Tuning a minibinder against a Sphingomonas VRR-NUC protein

The target, from a Sphingomonas VRR-NUC domain-containing protein: MANNAHTTLVRSALVALSQQGHLAWDNQTGAGWVGKFVTRTATGRTILDSARPISFGLPGSADIIGVLVGGKPLAAEAKTGTGRQRRNQQNFQAAWEKRGGIYVVFRSVDELLGMICDRIAA

The starting design, a 70-residue minibinder: MSEEQQEALRRFYGFDSRSRRAGLRVAEILFEIFIEQNGPEFAEEFARFLEERLDPGMREQFEAWLRRRA

Co-folded model of the target and the binder:
């Protein structure tokens, strides 16, 4: 789910990361469907035979996944308003950082860039 | 064209070879986290999901990494 403020923040962050030379993309983690393709309707809907749900999402995974200049993996979670990191996001963060990834939670593009700079410099 | 300009174009069009290798590392990390959180039941399906998003040049390397894990 996206709202205008959250979506705008994520898009602005992606632009800023690209301007700094990083490679980053919007993380499309969620439930999907697997099944045999039948057809695509005139309205653009896909019809699957024997379809079943499958989760390819990682609970708590970040809004942005990418690679920083220098090769370190980045996971960045955008928060707007009073949003706080949830338990599954904390679990994902720990697993990501255990494997050498940089994980940040940010509420503005400037905050994101500052946190990345601090983590690379540390 | 300078080396810096060539690198900028590669980043803009998404063809940077360094990014391709780093994308492999990202896929490896996501696979490991998936298994930790969900167990092995859908491991092959998730691996295929990741592989489809990898640059074609990295797919064989990801498959080799998966075999080393087994």
């Amino acid at each position: 789910m996206a709202n205008n403020a959250h979506t705008t923040l994520v898009r602005s962050a992606l632009v800023a990361l690209s301007q700094q030379g990083h490679l980053a993309w919007d993380n499309q983690t969620g439930a999907g469907w697997v099944g045999k393709f039948v057809t695509r309707t005139a309205t653009g809907r896909t019809i699957l035979d024997s379809a079943r749900p499958i989760s390819f999402g990682l609970p708590g995974s970040a809004d942005i996944i990418g690679v920083l200049v220098g090769g370190k993996p980045l996971a960045a979670e955008a928060k707007t308003g009073t949003g706080r990191q949830r338990r599954n996001q904390q679990n994902f963060q720990a697993a990501w950082e255990k494997r050498g990834g940089i994980y940040v939670v940010f509420r503005s593009v400037d905050e994101l860039l500052g946190m990345i700079c601090d983590r690379i410099a540390a | 064209m300078s080396e810096e300009q060539q690198e900028a174009l590669r980043r803009f069009y998404g063809f940077d070879s360094r990014s391709r290798r780093a994308g492999l590392r990202v896929a490896e990390i996501l696979f490991e986290i998936f298994i930790e959180q969900n167990g092995p039941e859908f491991a092959e399906e998730f691996a295929r999901f990741l592989e489809e998003r990898l640059d074609p040049g990295m797919r064989e390397q990801f498959e080799a990494w998966l075999r080393r894990r087994a």

The target site spanned a helix bearing Phe92, Trp96 and Arg99, strands bearing Leu23, Trp25, Val67 and Pro73, and loops that included Phe56, Leu58 and Gly70. All structures and binding effects here were computational predictions, and none was measured.

Each step made substitutions in the template, meaning the best design so far, and was compared with it. The starting design had no reliable placement on the target.

Step 1. R25H + F34L changed two residues in the binder's second helix, neither with contacts that could yet be assigned. The pair scored below the template and was dropped. The variant had no dependable pose either, leaving the loss unexplained and the two substitutions inseparable.

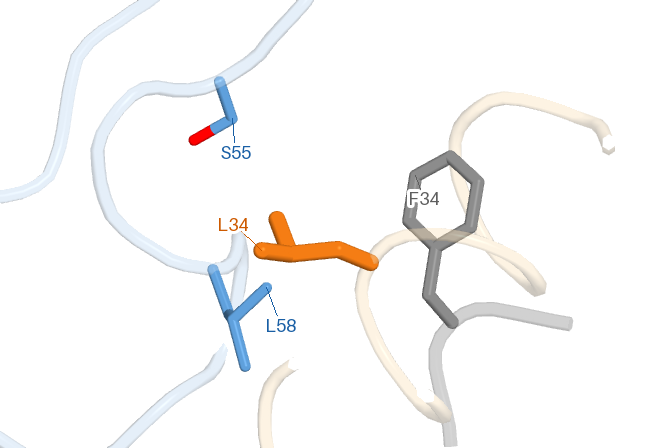
F34L beside target Ser55 and Leu58, with the old side chain in gray, the new one in orange and target residues in blue. In every panel, a dashed line is a polar contact in that particular model; the description keeps to bonds found in a majority of the models.

Step 2. S19I replaced a small polar residue early in the second helix, also without known partners, with a branched hydrophobic one. It scored about level with the template, which stayed in place. The binder's position remained uncertain.

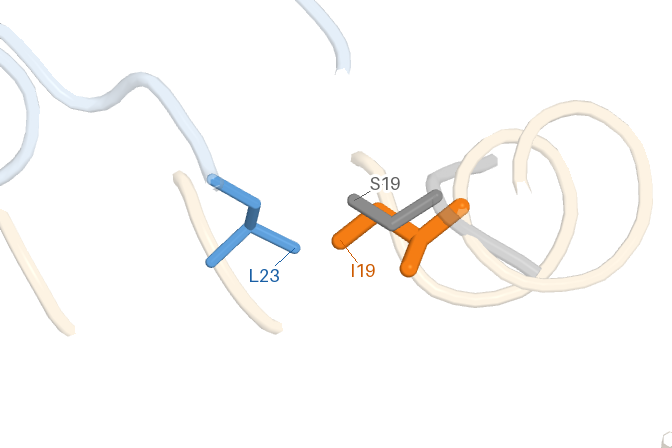
S19I near target Leu23.

Step 3. A22G removed a methyl group one turn further along, where the alanine had no assignable contacts. This scored above the template and replaced it. A credible pose emerged, with Gly22 just brushing target Val67, Gly71 and Pro73. Glycine usually costs a helix some stability, but here it probably allowed a closer approach.

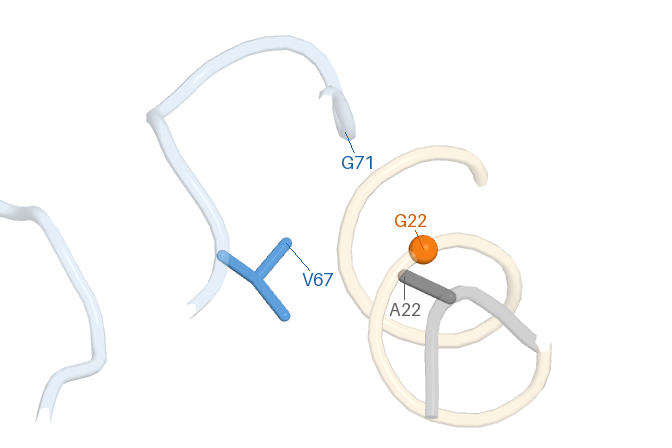
A22G with target Val67 and Gly71.

Step 4. V26L lengthened a second-helix side chain that rested against target Trp25, Pro73 and Trp96. The variant scored below the template and was set aside. It had no trustworthy pose, suggesting that leucine was a poor fit among those three rings.

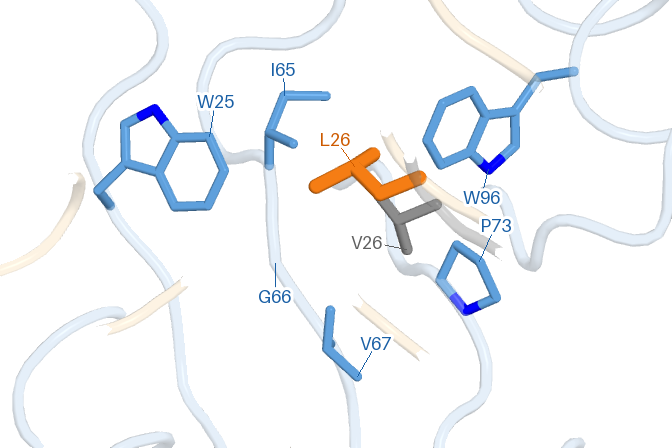
V26L among target Trp25, Val67, Pro73 and Trp96.

Step 5. V26I added one carbon to the same valine while keeping its branch next to the backbone. It too scored below the template, with no clear placement. Since both larger residues lost ground, size seemed the likelier problem than branching, and Val26 stayed.

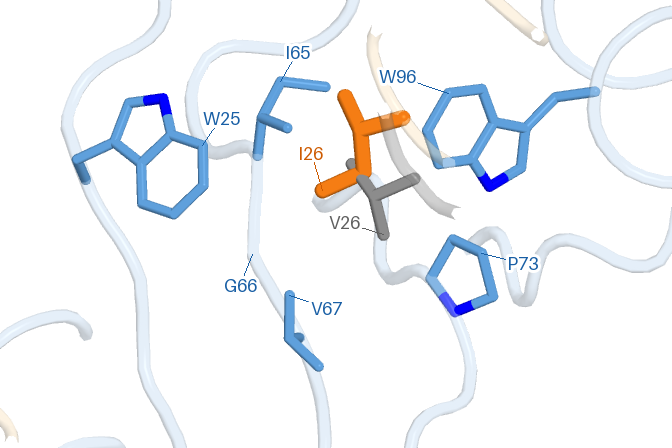
V26I among target Trp25, Val67, Pro73 and Trp96.

Step 6. G22W put the largest side chain where glycine had skimmed target Val67, Gly71 and Pro73. The result scored below the template and was discarded. The pose became unreliable, presumably because an indole ring could not fit where the helix ran so close to the target.

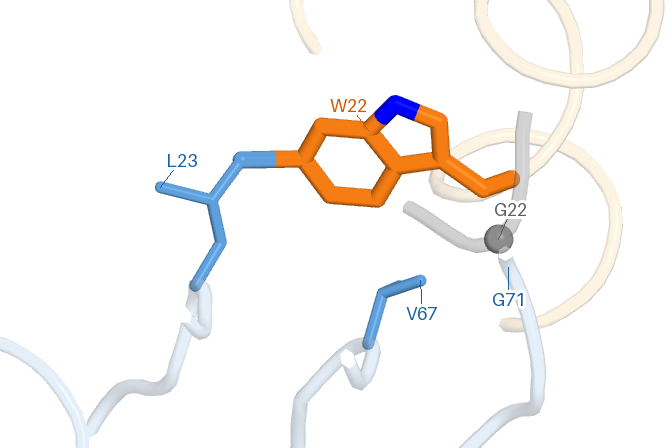
G22W with target Leu23, Val67 and Gly71.

Step 7. S19I returned, now alongside Gly22, with the serine lightly touching the target from Val67 through Gly71. This time it scored above the template and was adopted. Ile19 settled against target Leu23 and Val67, a natural match for a nonpolar side chain. The substitution that had made no difference in step 2 apparently paid off once the helix had a defined seat.

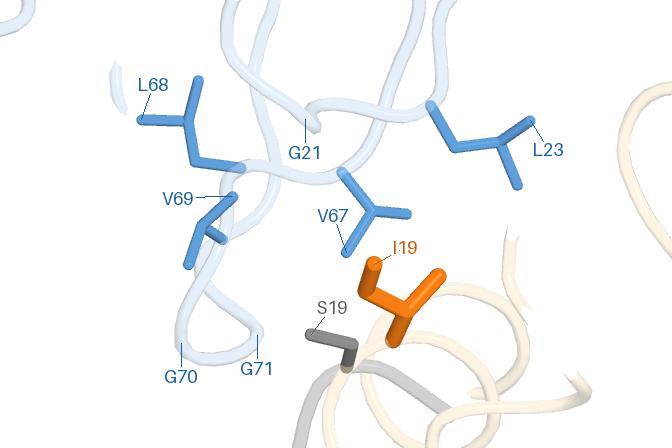
S19I with target Leu23 and the stretch from Val67 to Gly71.

Step 8. E36L removed the charge from a glutamate late in the second helix that formed a salt bridge with target Arg99. It scored far below the template and was rejected. No convincing pose survived. Leucine cannot pair with arginine's positive charge, so the bridge had probably helped anchor the helix.

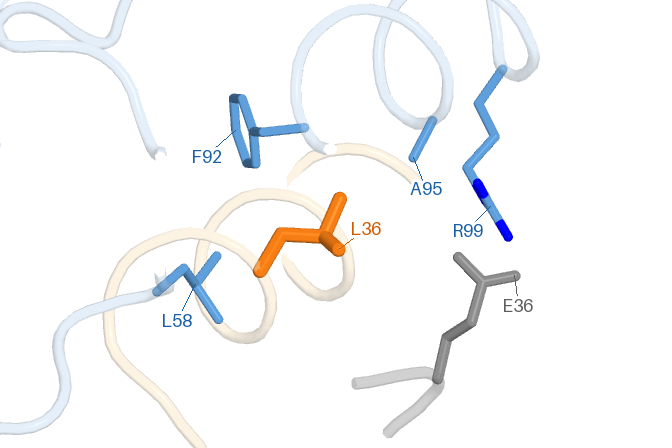
E36L, with the variant laid onto the earlier pose, near target Phe92, Ala95 and Arg99.

Step 9. E36D + F46L shortened that glutamate and removed a third-helix ring that lay against target Phe56 and Leu58. Together they scored far below the template, which was retained. The binder again lacked a firm placement. Aspartate may have fallen short of Arg99, or leucine may have covered the target loop less well, but the pairing left this open.

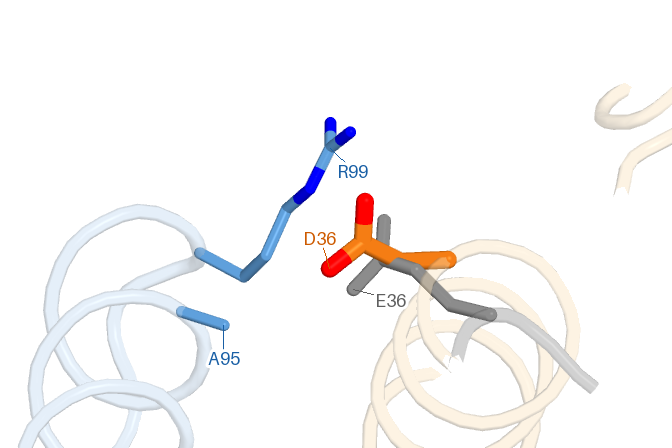
E36D with target Ala95 and Arg99.

Step 10. F49S swapped a third-helix aromatic ring, packed against target Thr29 and Phe56, for a small polar group. The design scored above the template and took its place. The binder shifted, and Ser49 only grazed Phe56. Although the ring had made contacts, its bulk may have kept the binder from a better arrangement.

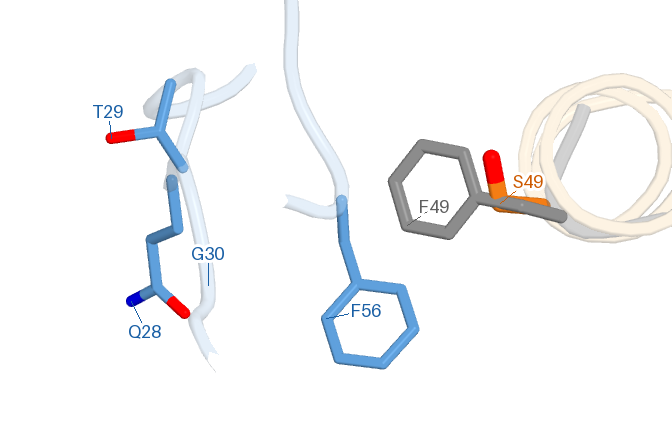
F49S with target Gln28, Thr29 and Phe56.

Step 11. S49Y brought a ring back where the serine made only faint contact with target Phe56. It scored far below the template, so Ser49 remained. Tyr49 hydrogen-bonded to the backbone of target Gln28 and leaned on Ala31 and Phe56. But the pose moved, separating binder Ile33 from target Arg99 and binder Phe42 from target Arg52. Both aromatics had now trailed serine, suggesting that bulk here cost more elsewhere than it gained locally.

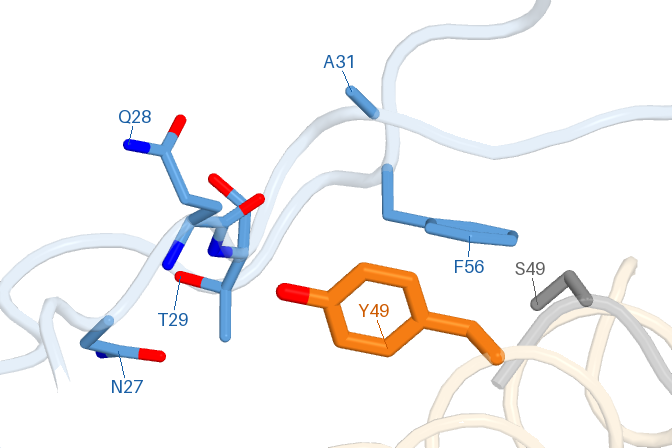
S49Y, with the old binder laid onto the new pose, beside target Gln28, Ala31 and Phe56.

Step 12. I29A trimmed a residue in the middle of the second helix that nestled against target Pro73, Trp96 and Arg99. The variant scored far below the template and was dropped. Its pose was indeterminate, most likely because a lone methyl could not fill the space isoleucine had occupied.

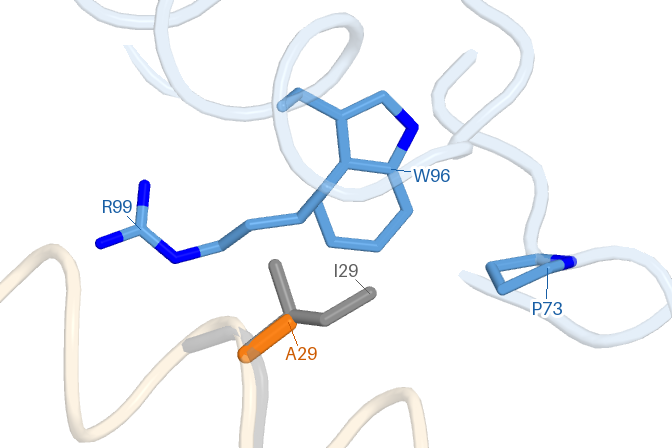
I29A with target Pro73, Trp96 and Arg99.

Step 13. I33S placed a small polar residue one turn later, where isoleucine had contacted target Leu58, Phe92, Ala95, Trp96 and Arg99. This also scored far below the template and was not kept. No reliable pose remained. Serine probably left this largely nonpolar patch uncovered while offering a hydroxyl poorly suited to it.

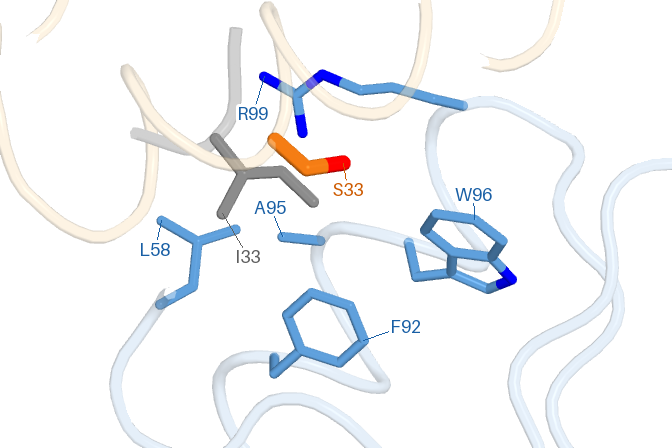
I33S, with the variant laid onto the earlier pose, among target Leu58, Phe92, Ala95, Trp96 and Arg99.

Step 14. R18A cut back a long, charged side chain near the start of the second helix that lay against target Gly70. It scored far below the template, and the arginine stayed. Ala18 still packed against Gly70, so the contacts did not explain the drop.

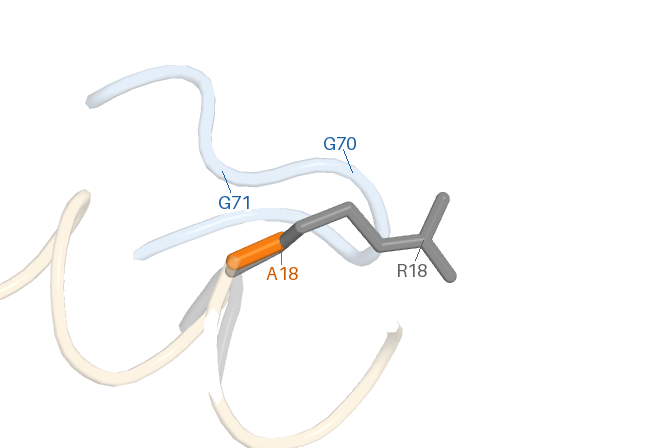
R18A with target Gly70 and Gly71.

Step 15. G22A restored the original alanine where glycine now just reached target Val67 and Gly71. The reversion scored far below the template and was discarded. Ala22 pressed on both residues, but the binder moved. Its Arg18, Arg25 and Glu32 lost their packing against target Gly70, Pro73 and Arg99, respectively. Even one methyl seemed to act as a wedge.

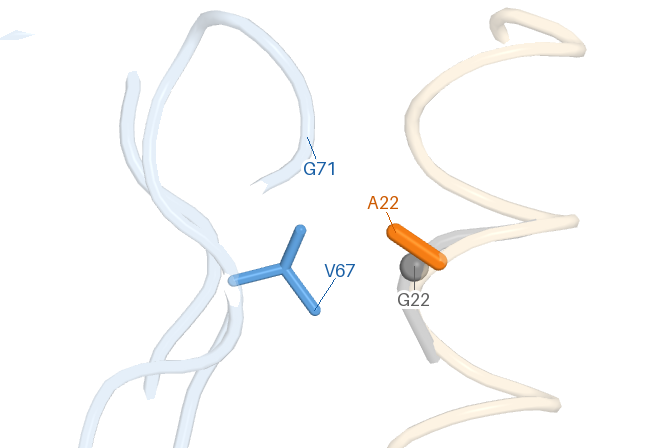
G22A with target Val67 and Gly71.

Step 16. L30F enlarged a second-helix leucine that sat against target Phe92 and Trp96. The variant scored below the template and was set aside. Phe30 kept those partners and reached target Leu58 and Ile65, but binder Ile29 lost target Pro73 and binder Ile33 lost target Trp96. The ring probably gained its contacts by displacing its neighbours.

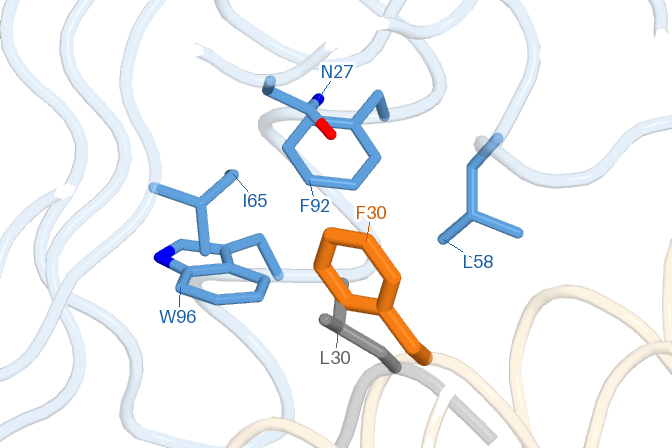
L30F among target Leu58, Ile65, Phe92 and Trp96.

Step 17. G22V + E41I altered the glycine beside target Val67 and Gly71, along with a loop glutamate that grazed target Arg52. The combination scored far below the template and was rejected. It could not be placed with confidence. Crowding by valine would fit the alanine and tryptophan results, though E41I may also have contributed.

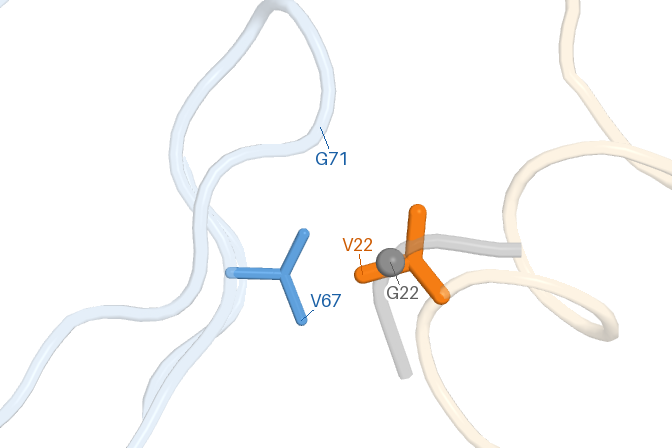
G22V with target Val67 and Gly71.

Step 18. E4H + G23A changed a first-helix glutamate with no consistent target contact and a second-helix glycine that brushed target Val67. The pair scored above the template, and both were carried forward. His4 had no steady partner, while Ala23 lightly touched target Leu23 and Val67. Binder Phe34 traded target Leu58 for Phe56, binder Phe46 gained target Thr29, and binder Glu51 formed a salt bridge with target Arg40, although binder Phe42 lost target Arg52. Alanine may have steadied the helix, but neither substitution was tested alone.

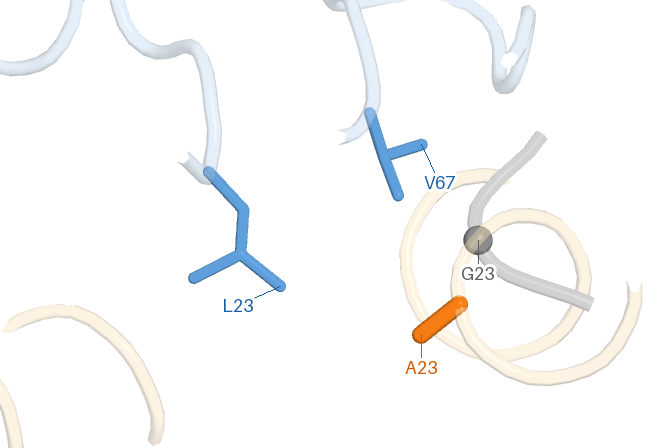
G23A with target Leu23 and Val67.

Step 19. L30W + E32K enlarged the leucine against target Phe92 and Trp96 and reversed the charge of a glutamate that packed on and salt-bridged target Arg99. This scored far below the template, which stood. Trp30 added contacts with target Gly57, Leu58, Ser61 and Ile65, while Lys32 hardly reached Arg99. The pose shifted, bringing binder Phe15 onto target Leu23 and binder Phe34 back to target Leu58, but undoing the gains of step 18. Excess bulk and charge repulsion were both plausible causes.

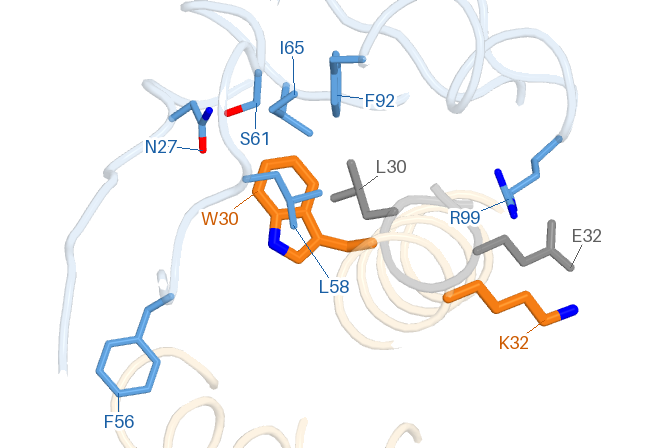
L30W + E32K with target Leu58, Ile65, Phe92 and Arg99.

The best design came from step 18 and carried E4H + S19I + A22G + G23A + F49S. It scored far above the start, with a confidently predicted interface.

Its sequence: MSEHQQEALRRFYGFDSRIRRGALRVAEILFEIFIEQNGPEFAEEFARSLEERLDPGMREQFEAWLRRRA

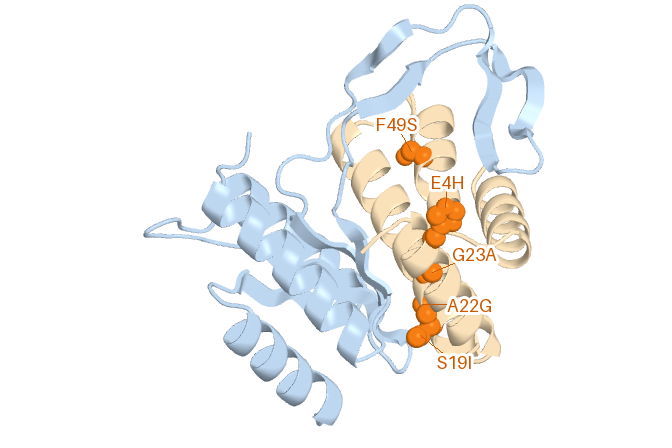
The final complex, with the target in pale blue, the binder in pale orange and side chains that differ from the start as orange spheres.

For this target, the predictions favored a closely seated second helix with aliphatic side chains of the right size. Binder Val26, Ile29, Leu30 and Ile33 covered the patch formed by target Trp25, Pro73, Phe92 and Trp96, and Ile19 added hydrophobic contact with target Leu23. Position 22 did best as glycine, and Arg18 was preferred to alanine for reasons that stayed unclear.

The models also favored negative charge facing target Arg99, supplied by binder Glu32 and Glu36, with the clearer evidence at 36. Binder Phe34 and Phe46 lay against target Phe56, and binder Glu51 paired with target Arg40, though none was tested in isolation. Position 49 did best as a small serine.

The changes to avoid, by these predictions, were a side chain at 22, extra bulk at 26 or 30, much smaller residues at 29 or 33, loss of the acid at 36 and an aromatic ring at 49. A residue that touched more of the target often made the design worse when its neighbours lost their hold.